Scientist: Which surface of the target does this binder cover?

Colleague: A patch of helix, neighbouring strands and loops on a bacterial DUF2922 domain-containing protein. The 94-residue minibinder lays its first helix across it, with its second alongside. All structures and binding outcomes here are computed, not measured.

Scientist: The target sequence is: MEKTLELIFTKSDGAKKTLSIADPREGLTLADAKTAADKIIAANVLTSGGLELTEFTEARIKTVTIDVLA

The starting binder, our first reference, is: MSSKKLLELLIRILMAFMKELAKEAREAAEKGNEDELEEILKQYKKLREILEELLKELAKEEDGEDEDLEEKIDKYIEASIKAMIKAPPKNKKN

Predicted structure:
Amino acid sequence: MEKTLELIFTKSDGAKKTLSIADPREGLTLADAKTAADKIIAANVLTSGGLELTEFTEARIKTVTIDVLA
Amino acid sequence: MSSKKLLELLIRILMAFMKELAKEAREAAEKGNEDELEEILKQYKKLREILEELLKELAKEEDGEDEDLEEKIDKYIEASIKAMIKAPPKNKKN
Repeated sequence: MEKTLELIFTKSDGAKKTLSIADPREGLTLADAKTAADKIIAANVLTSGGLELTEFTEARIKTVTIDVLA
Repeated sequence: MSSKKLLELLIRILMAFMKELAKEAREAAEKGNEDELEEILKQYKKLREILEELLKELAKEEDGEDEDLEEKIDKYIEASIKAMIKAPPKNKKN
């Protein structure tokens, strides 16, 4: 089972940007992710396609399970 | 959340974003969009400087103790930066 932390931000034009972080630490909470993401937004240091990230909207864990038919 | 845990998360977020910037830079170079490439590389340098500052703050949180965590983070970031710098002509400043 592989887990990916996905952080979804809104860019200055209203579009969404998703950052994927592999292998998140056990016990990571939404509050933890929000605290870190909010600090990054406040610092205003990230851009995507030349557009600033203006808002953190969601944190989620994506779990991938592969059932091999053998 | 502890300050150490927060710094680690911030570092991982920045590294993920730098990875995305590297992809955008490669696409811009393939299209020959030199203006876009220059802008992306400027952002990459800014993020690298911030990442170095976060690593210094993480070391301070450990009160000068040598921990495997600090060394592991340094190795991880160094490897990621080396891979990004070596592969494309990312040192081009037009």

Will mutating the binder's Arg12 to Lys and Glu20 to Asp let it engage the target more strongly?

Colleague: No, about as strongly, by prediction. Lys12 keeps the hydrogen bond to the target's Asp23 backbone but loses the one to Ala22. Asp20, though shorter, still forms a salt bridge with the target's Lys17.

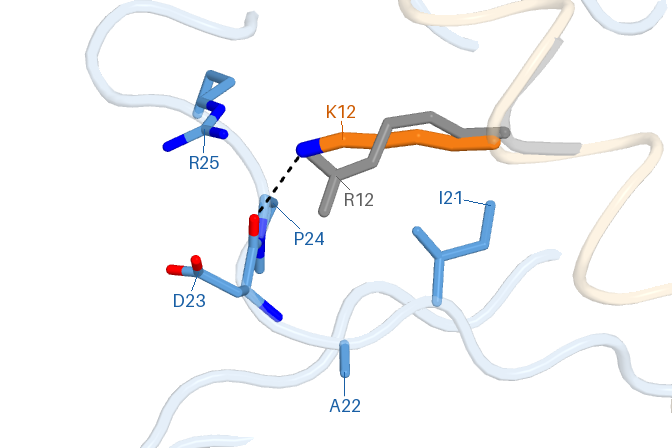
Arg12 to Lys near target Ile21, Asp23 and Arg25, with the old side chain gray, the new orange and target residues blue. Only one of the repeated predictions is pictured each time, with dashes for its possible hydrogen bonds; a bond that most other predictions lack is treated as absent in the text.

Scientist: Do Phe17 to His, Leu47 to Thr, Glu71 to Ala and Lys90 to Ile make a better binder?

Colleague: No, it's predicted to be no different. His17 gives up the target's Leu19 but hydrogen-bonds to its Thr47 backbone, perhaps an even trade. The binder's Thr47 only grazes target Val45, and positions 71 and 90 make no lasting contact.

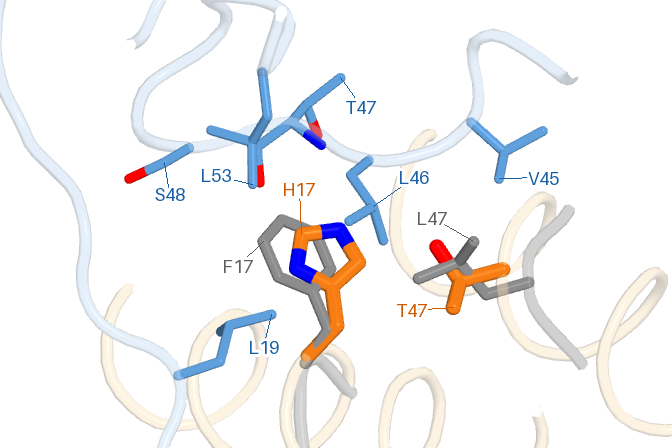
Phe17 to His and Leu47 to Thr near target Leu19, Val45 and Thr47.

Scientist: Characterise the effect of Ser2 to Leu, Leu6 to Val and Arg12 to Asp.

Colleague: Neutral: predicted binding is unaltered. On the target helix, Leu2 reaches Lys39 while Val6 swaps Lys39 for Asp32. Asp12 replaces a like-charge encounter with target Arg25 by a salt bridge, but loses the backbone hydrogen bonds.

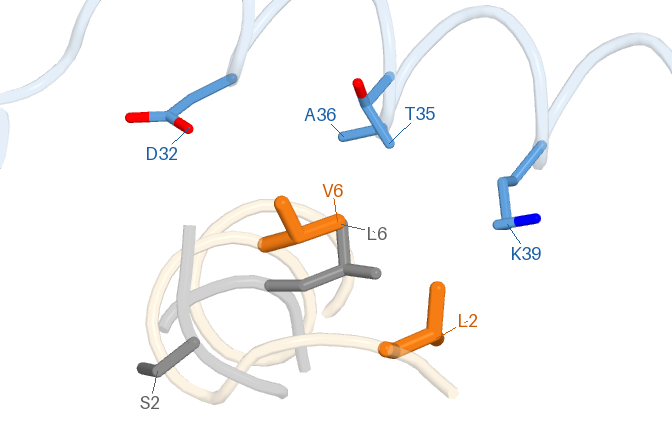
Leu6 to Val and Ser2 to Leu near target Asp32, Ala36 and Lys39.

Scientist: Will Lys5 to Arg with Arg12 to Lys strengthen the hold?

Colleague: No, the modelled hold is similar. Position 5 loses its salt bridge to target Asp32 and sits by the equally positive Arg25, at surprisingly little apparent cost. Lys12 again bonds to the target's Asp23 backbone.

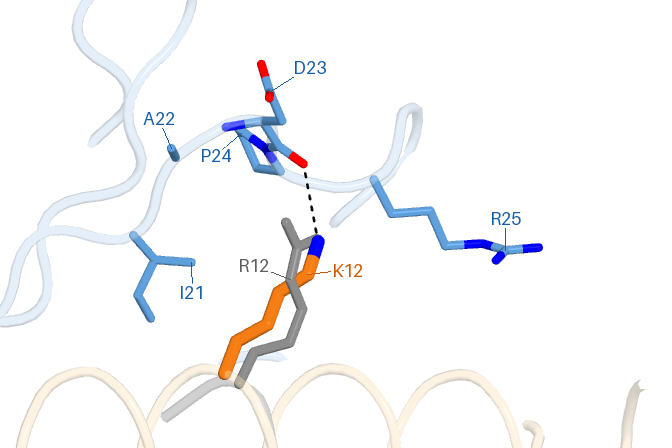
Arg12 to Lys near target Ala22, Asp23 and Arg25.

Scientist: Do Leu10 to Met, Arg12 to Asp, Gln43 to Asn and Lys46 to Ala improve the binder?

Colleague: Yes, they're predicted to, and this candidate becomes the reference. Flexible Met10 touches the target's Ala36, Lys39 and Ile40, as leucine does, and Asp12 pairs with Arg25. Positions 43 and 46 make little or no contact. Asp12 also appears in a neutral candidate, so the salt bridge alone may not explain the gain.

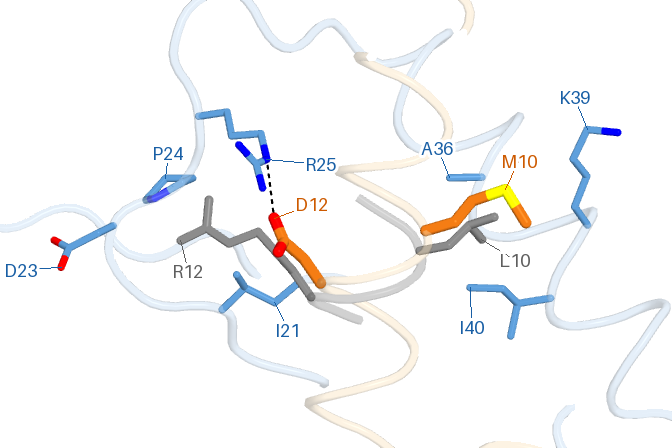
Leu10 to Met and Arg12 to Asp near target Arg25, Ala36 and Ile40.

Scientist: How do Glu8 to Asp, Ala16 to Asn and Phe17 to Tyr affect binding?

Colleague: Unfavourably: predicted binding suffers. Asp8 keeps the salt bridge to target Arg25. Asn16 trades the target's Leu19 for a bond to the Ser20 backbone, and Tyr17 leaves its hydrophobic Phe9, Leu51 and Leu53 to hydrogen-bond with Thr47. The new bonds may not repay the lost nonpolar contact.

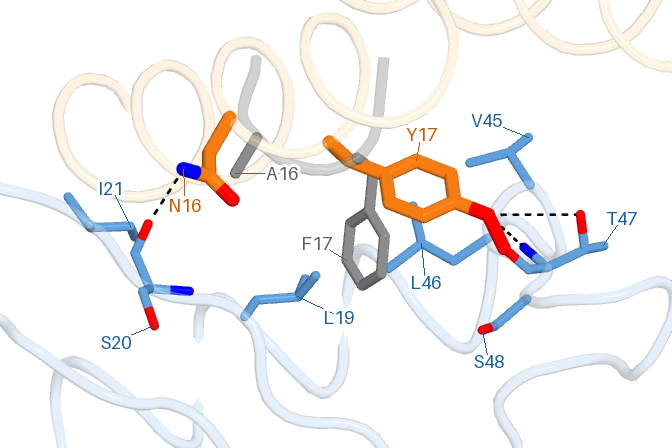
Phe17 to Tyr and Ala16 to Asn near target Leu19, Ser20 and Thr47.

Scientist: Will Glu8 to Ser, Asp12 to Asn and Ile13 to Val let it engage more strongly?

Colleague: No, less strongly, in the prediction. Both salt bridges to target Arg25 vanish, and the smaller Val13 no longer reaches the target's Ala36. Either loss could be responsible.

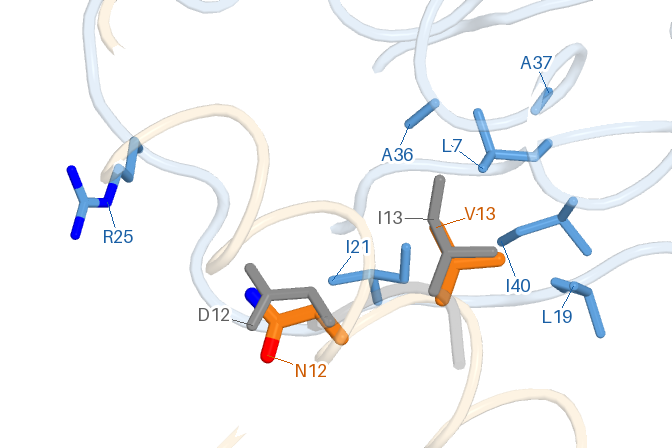
Ile13 to Val and Asp12 to Asn near target Leu7, Arg25 and Ala36.

Scientist: Do Met1 to Ser, Phe17 to His and Asp68 to Ala make a better binder?

Colleague: No, the computed outcome is much the same. Ser1 lets go of the target's Asp32 and Thr35, and His17 exchanges some hydrophobic contact for the bond to its Thr47 backbone. Position 68 stays clear of the target.

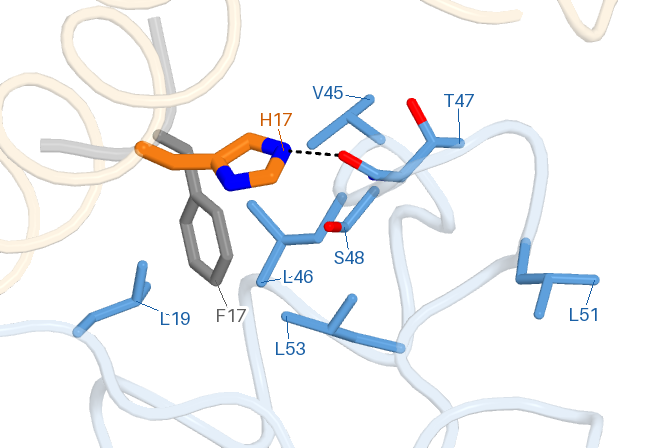
Phe17 to His near target Leu19, Leu46 and Thr47.

Scientist: Characterise Met1 to Ser, Leu6 to Val, Phe17 to His and Asn94 to Gln.

Colleague: Neutral for predicted binding. Ser1 and His17 behave much as before, Val6 again favours target Asp32 over Lys39, and position 94 has no stable contact. Met1 looks dispensable.

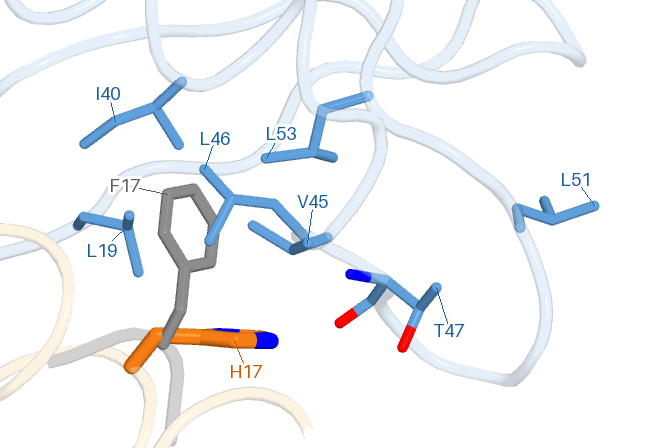
Phe17 to His near target Leu46, Thr47 and Leu53.

Scientist: Will Leu6 to Ile, Glu8 to Asp and Leu9 to Val tighten binding?

Colleague: No, it's expected to stay about level. Ile6 picks up target Asp32 as Val9 drops it, and both still meet Ala36. Asp8 loses the salt bridge to target Arg25, so that pairing seems optional while Asp12 remains.

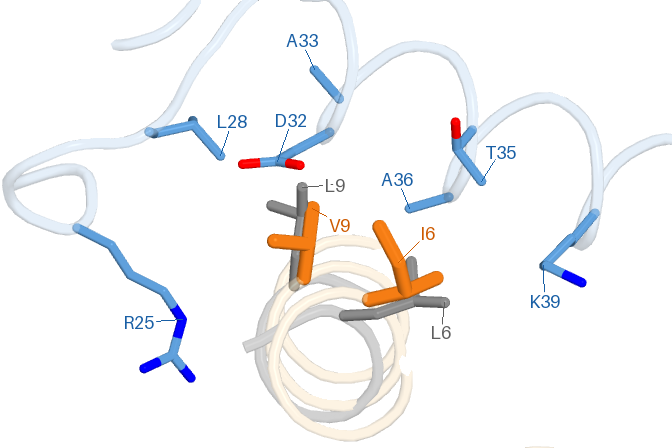
Leu9 to Val and Leu6 to Ile near target Leu28, Asp32 and Ala36.

Scientist: Do Phe17 to His, Leu47 to Thr and Ile50 to Phe improve the binder?

Colleague: Yes, by prediction, giving a new reference. The binder shifts, and the larger Phe50 rests against target Ala43, which isoleucine only brushes. His17 and Asn43 hydrogen-bond to the target's Val45 backbone, and Glu24 to its Ser48 and Gly49. The binder's Thr47 makes little contact. The first two mutations appear together in a neutral candidate, which hints at Phe50, but the backgrounds differ.

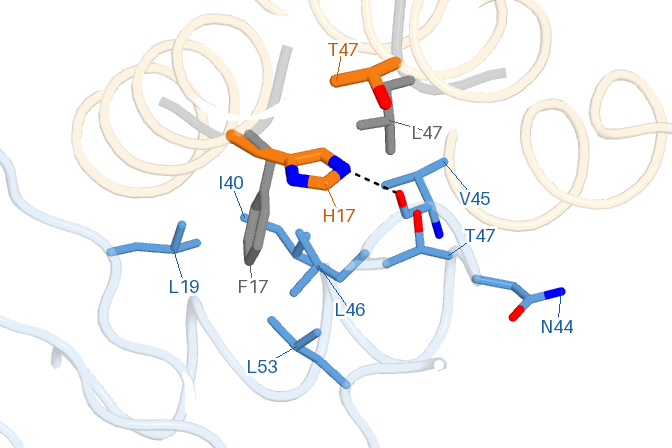
Phe17 to His and Leu47 to Thr near target Val45, Leu46 and Thr47.

Scientist: What is the effect of Asp12 to Glu and Glu70 to Ile?

Colleague: Neutral: modelled binding holds steady. Glu12 keeps the salt bridge to target Arg25, so either acid seems to fit. Ile70, in the third helix, gives up a salt bridge to target Lys39 without evident cost.

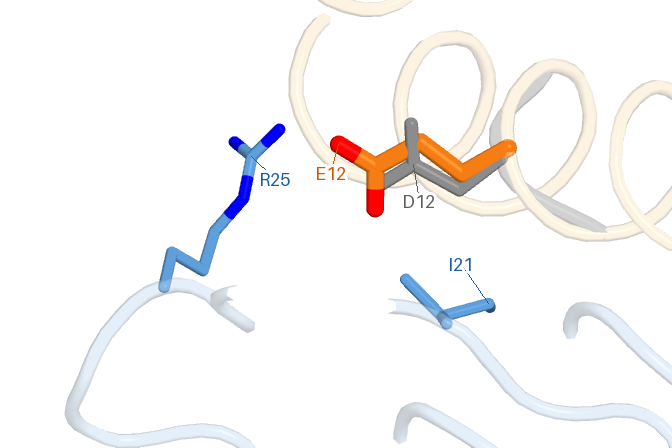
Asp12 to Glu near target Ile21 and Arg25.

Scientist: Will Glu20 to Ala, Glu24 to Gln and Ala46 to Leu let it engage more strongly?

Colleague: No, less strongly, as modelled. Ala20 cannot pair with target Lys17, and Gln24 loses the hydrogen bonds to the target's Ser48 and Gly49. Leu46, like alanine, only skims target Val45, so the lost acids are the likelier cause.

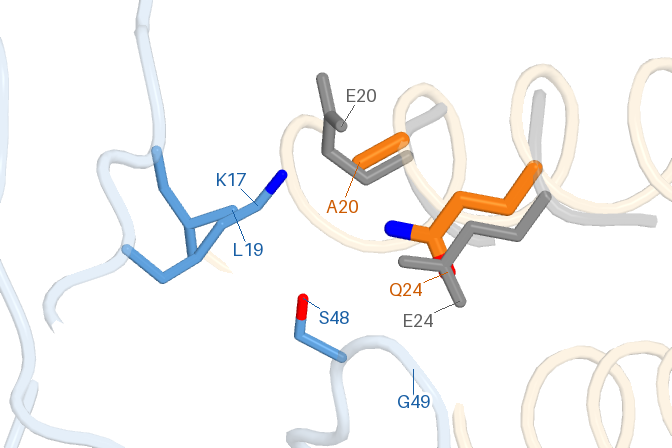
Glu24 to Gln and Glu20 to Ala near target Lys17, Ser48 and Gly49.

Scientist: Do Leu14 to Ile, Ala16 to Gly and Glu70 to Asp make a better binder?

Colleague: No, a worse one, by prediction. Ile14 still meets target Ile40, but Gly16 loses its light touch on the target strand around Ser20, and glycine tends to destabilise helices. Asp70 drops the bridge to target Lys39, though that loss is tolerated with Ile70.

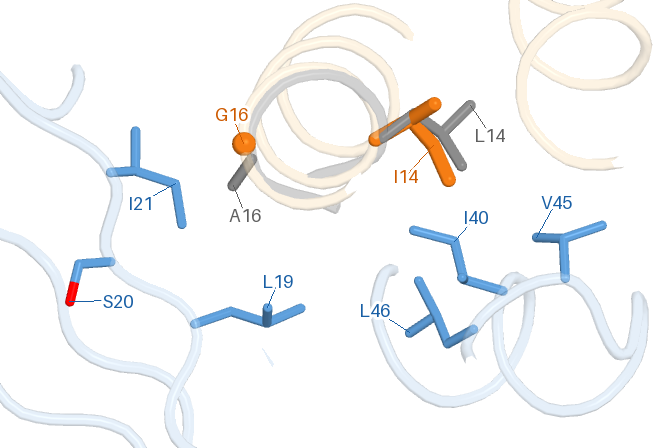
Leu14 to Ile and Ala16 to Gly near target Leu19, Ser20 and Ile40.

Scientist: Characterise Met1 to Ser with Leu6 to Val.

Colleague: Favourable: predicted binding improves, and this becomes the reference. Ser1 releases the target helix, Val6 nestles against its Asp32, Thr35 and Ala36, and the binder's Leu9 moves from Asp32 to Ala33. Both mutations appear in an earlier neutral candidate, and the contacts don't clearly explain the gain.

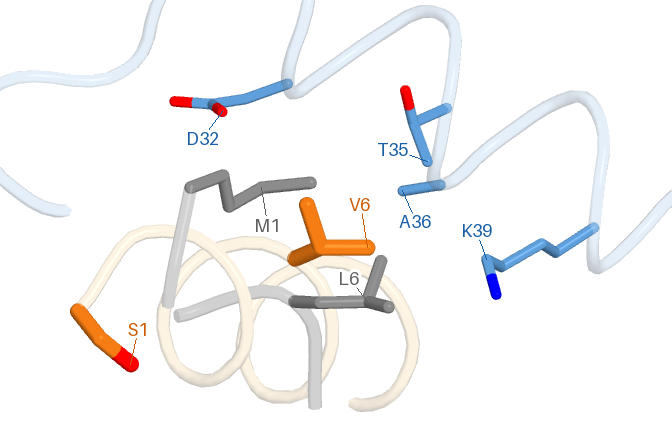
Leu6 to Val and Met1 to Ser near target Asp32, Thr35 and Ala36.

Scientist: Will Met10 to Val, Asp12 to Leu and Thr47 to Gly strengthen the hold?

Colleague: No, it's predicted to be far weaker. Leu12 cannot form the salt bridge to target Arg25, and the binder's Glu8 also loses contact there. Val10 keeps the same neighbours with less bulk, while Gly47 may loosen the second helix, whose Asn43 loses its bond to target Val45. All three could contribute.

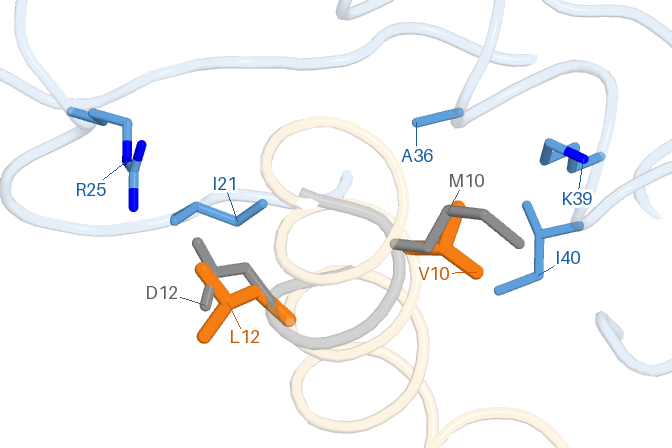
Met10 to Val and Asp12 to Leu near target Ile21, Arg25 and Ile40.

Scientist: Do Ala16 to Val, Arg48 to Ala and Ser80 to Val improve the binder?

Colleague: Yes, the prediction is better, and they carry forward. Val16 lightly touches the target's Leu19 as well as Ser20 and Ile21, while positions 48 and 80 make no lasting contact. The contacts explain little here.

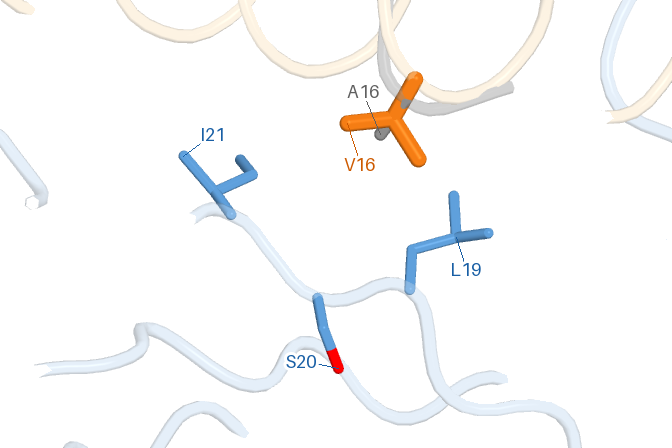
Ala16 to Val near target Leu19, Ser20 and Ile21.

Scientist: Which design comes out best overall?

Colleague: That last candidate, predicted to bind far better than the start, with a confidently modelled interface. Its sequence is: SSSKKVLELMIDILMVHMKELAKEAREAAEKGNEDELEEILKNYKATAEFLEELLKELAKEEDGEDEDLEEKIDKYIEAVIKAMIKAPPKNKKN

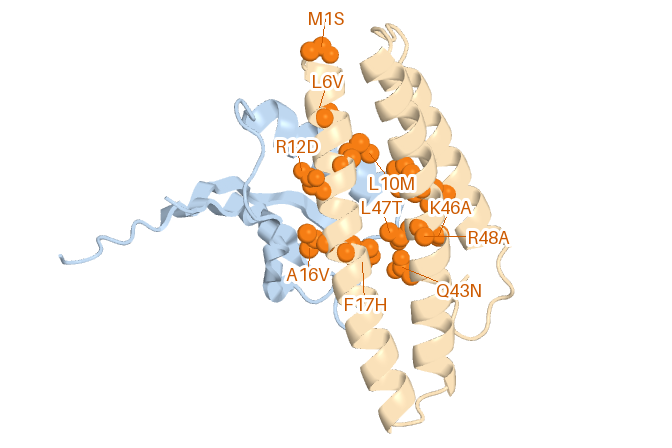
The final complex, target pale blue and binder pale orange, with side chains that differ from the start as orange spheres.

Scientist: So what does this target want from a binder?

Colleague: The predictions favour a nonpolar stripe on the first helix, with Val6, Leu9, Met10, Ile13 and Leu14 covering the target around Ala36 and Ile40. Acids flank it: Asp or Glu at 12 for the target's Arg25, Glu20 for its Lys17, and Glu24 for its Gly49 backbone. His17 and Asn43 hydrogen-bond to the target's Val45 backbone, Phe50 covers its Ala43, and a small nonpolar residue suits position 16.

Since mutations come in groups, individual credit is uncertain. Still, the predictions argue against uncharged residues at 12, removing the acids at 20 and 24 together, pairing Asn16 with Tyr17, shrinking positions 10 or 13 to valine, and putting glycine in either contacting helix.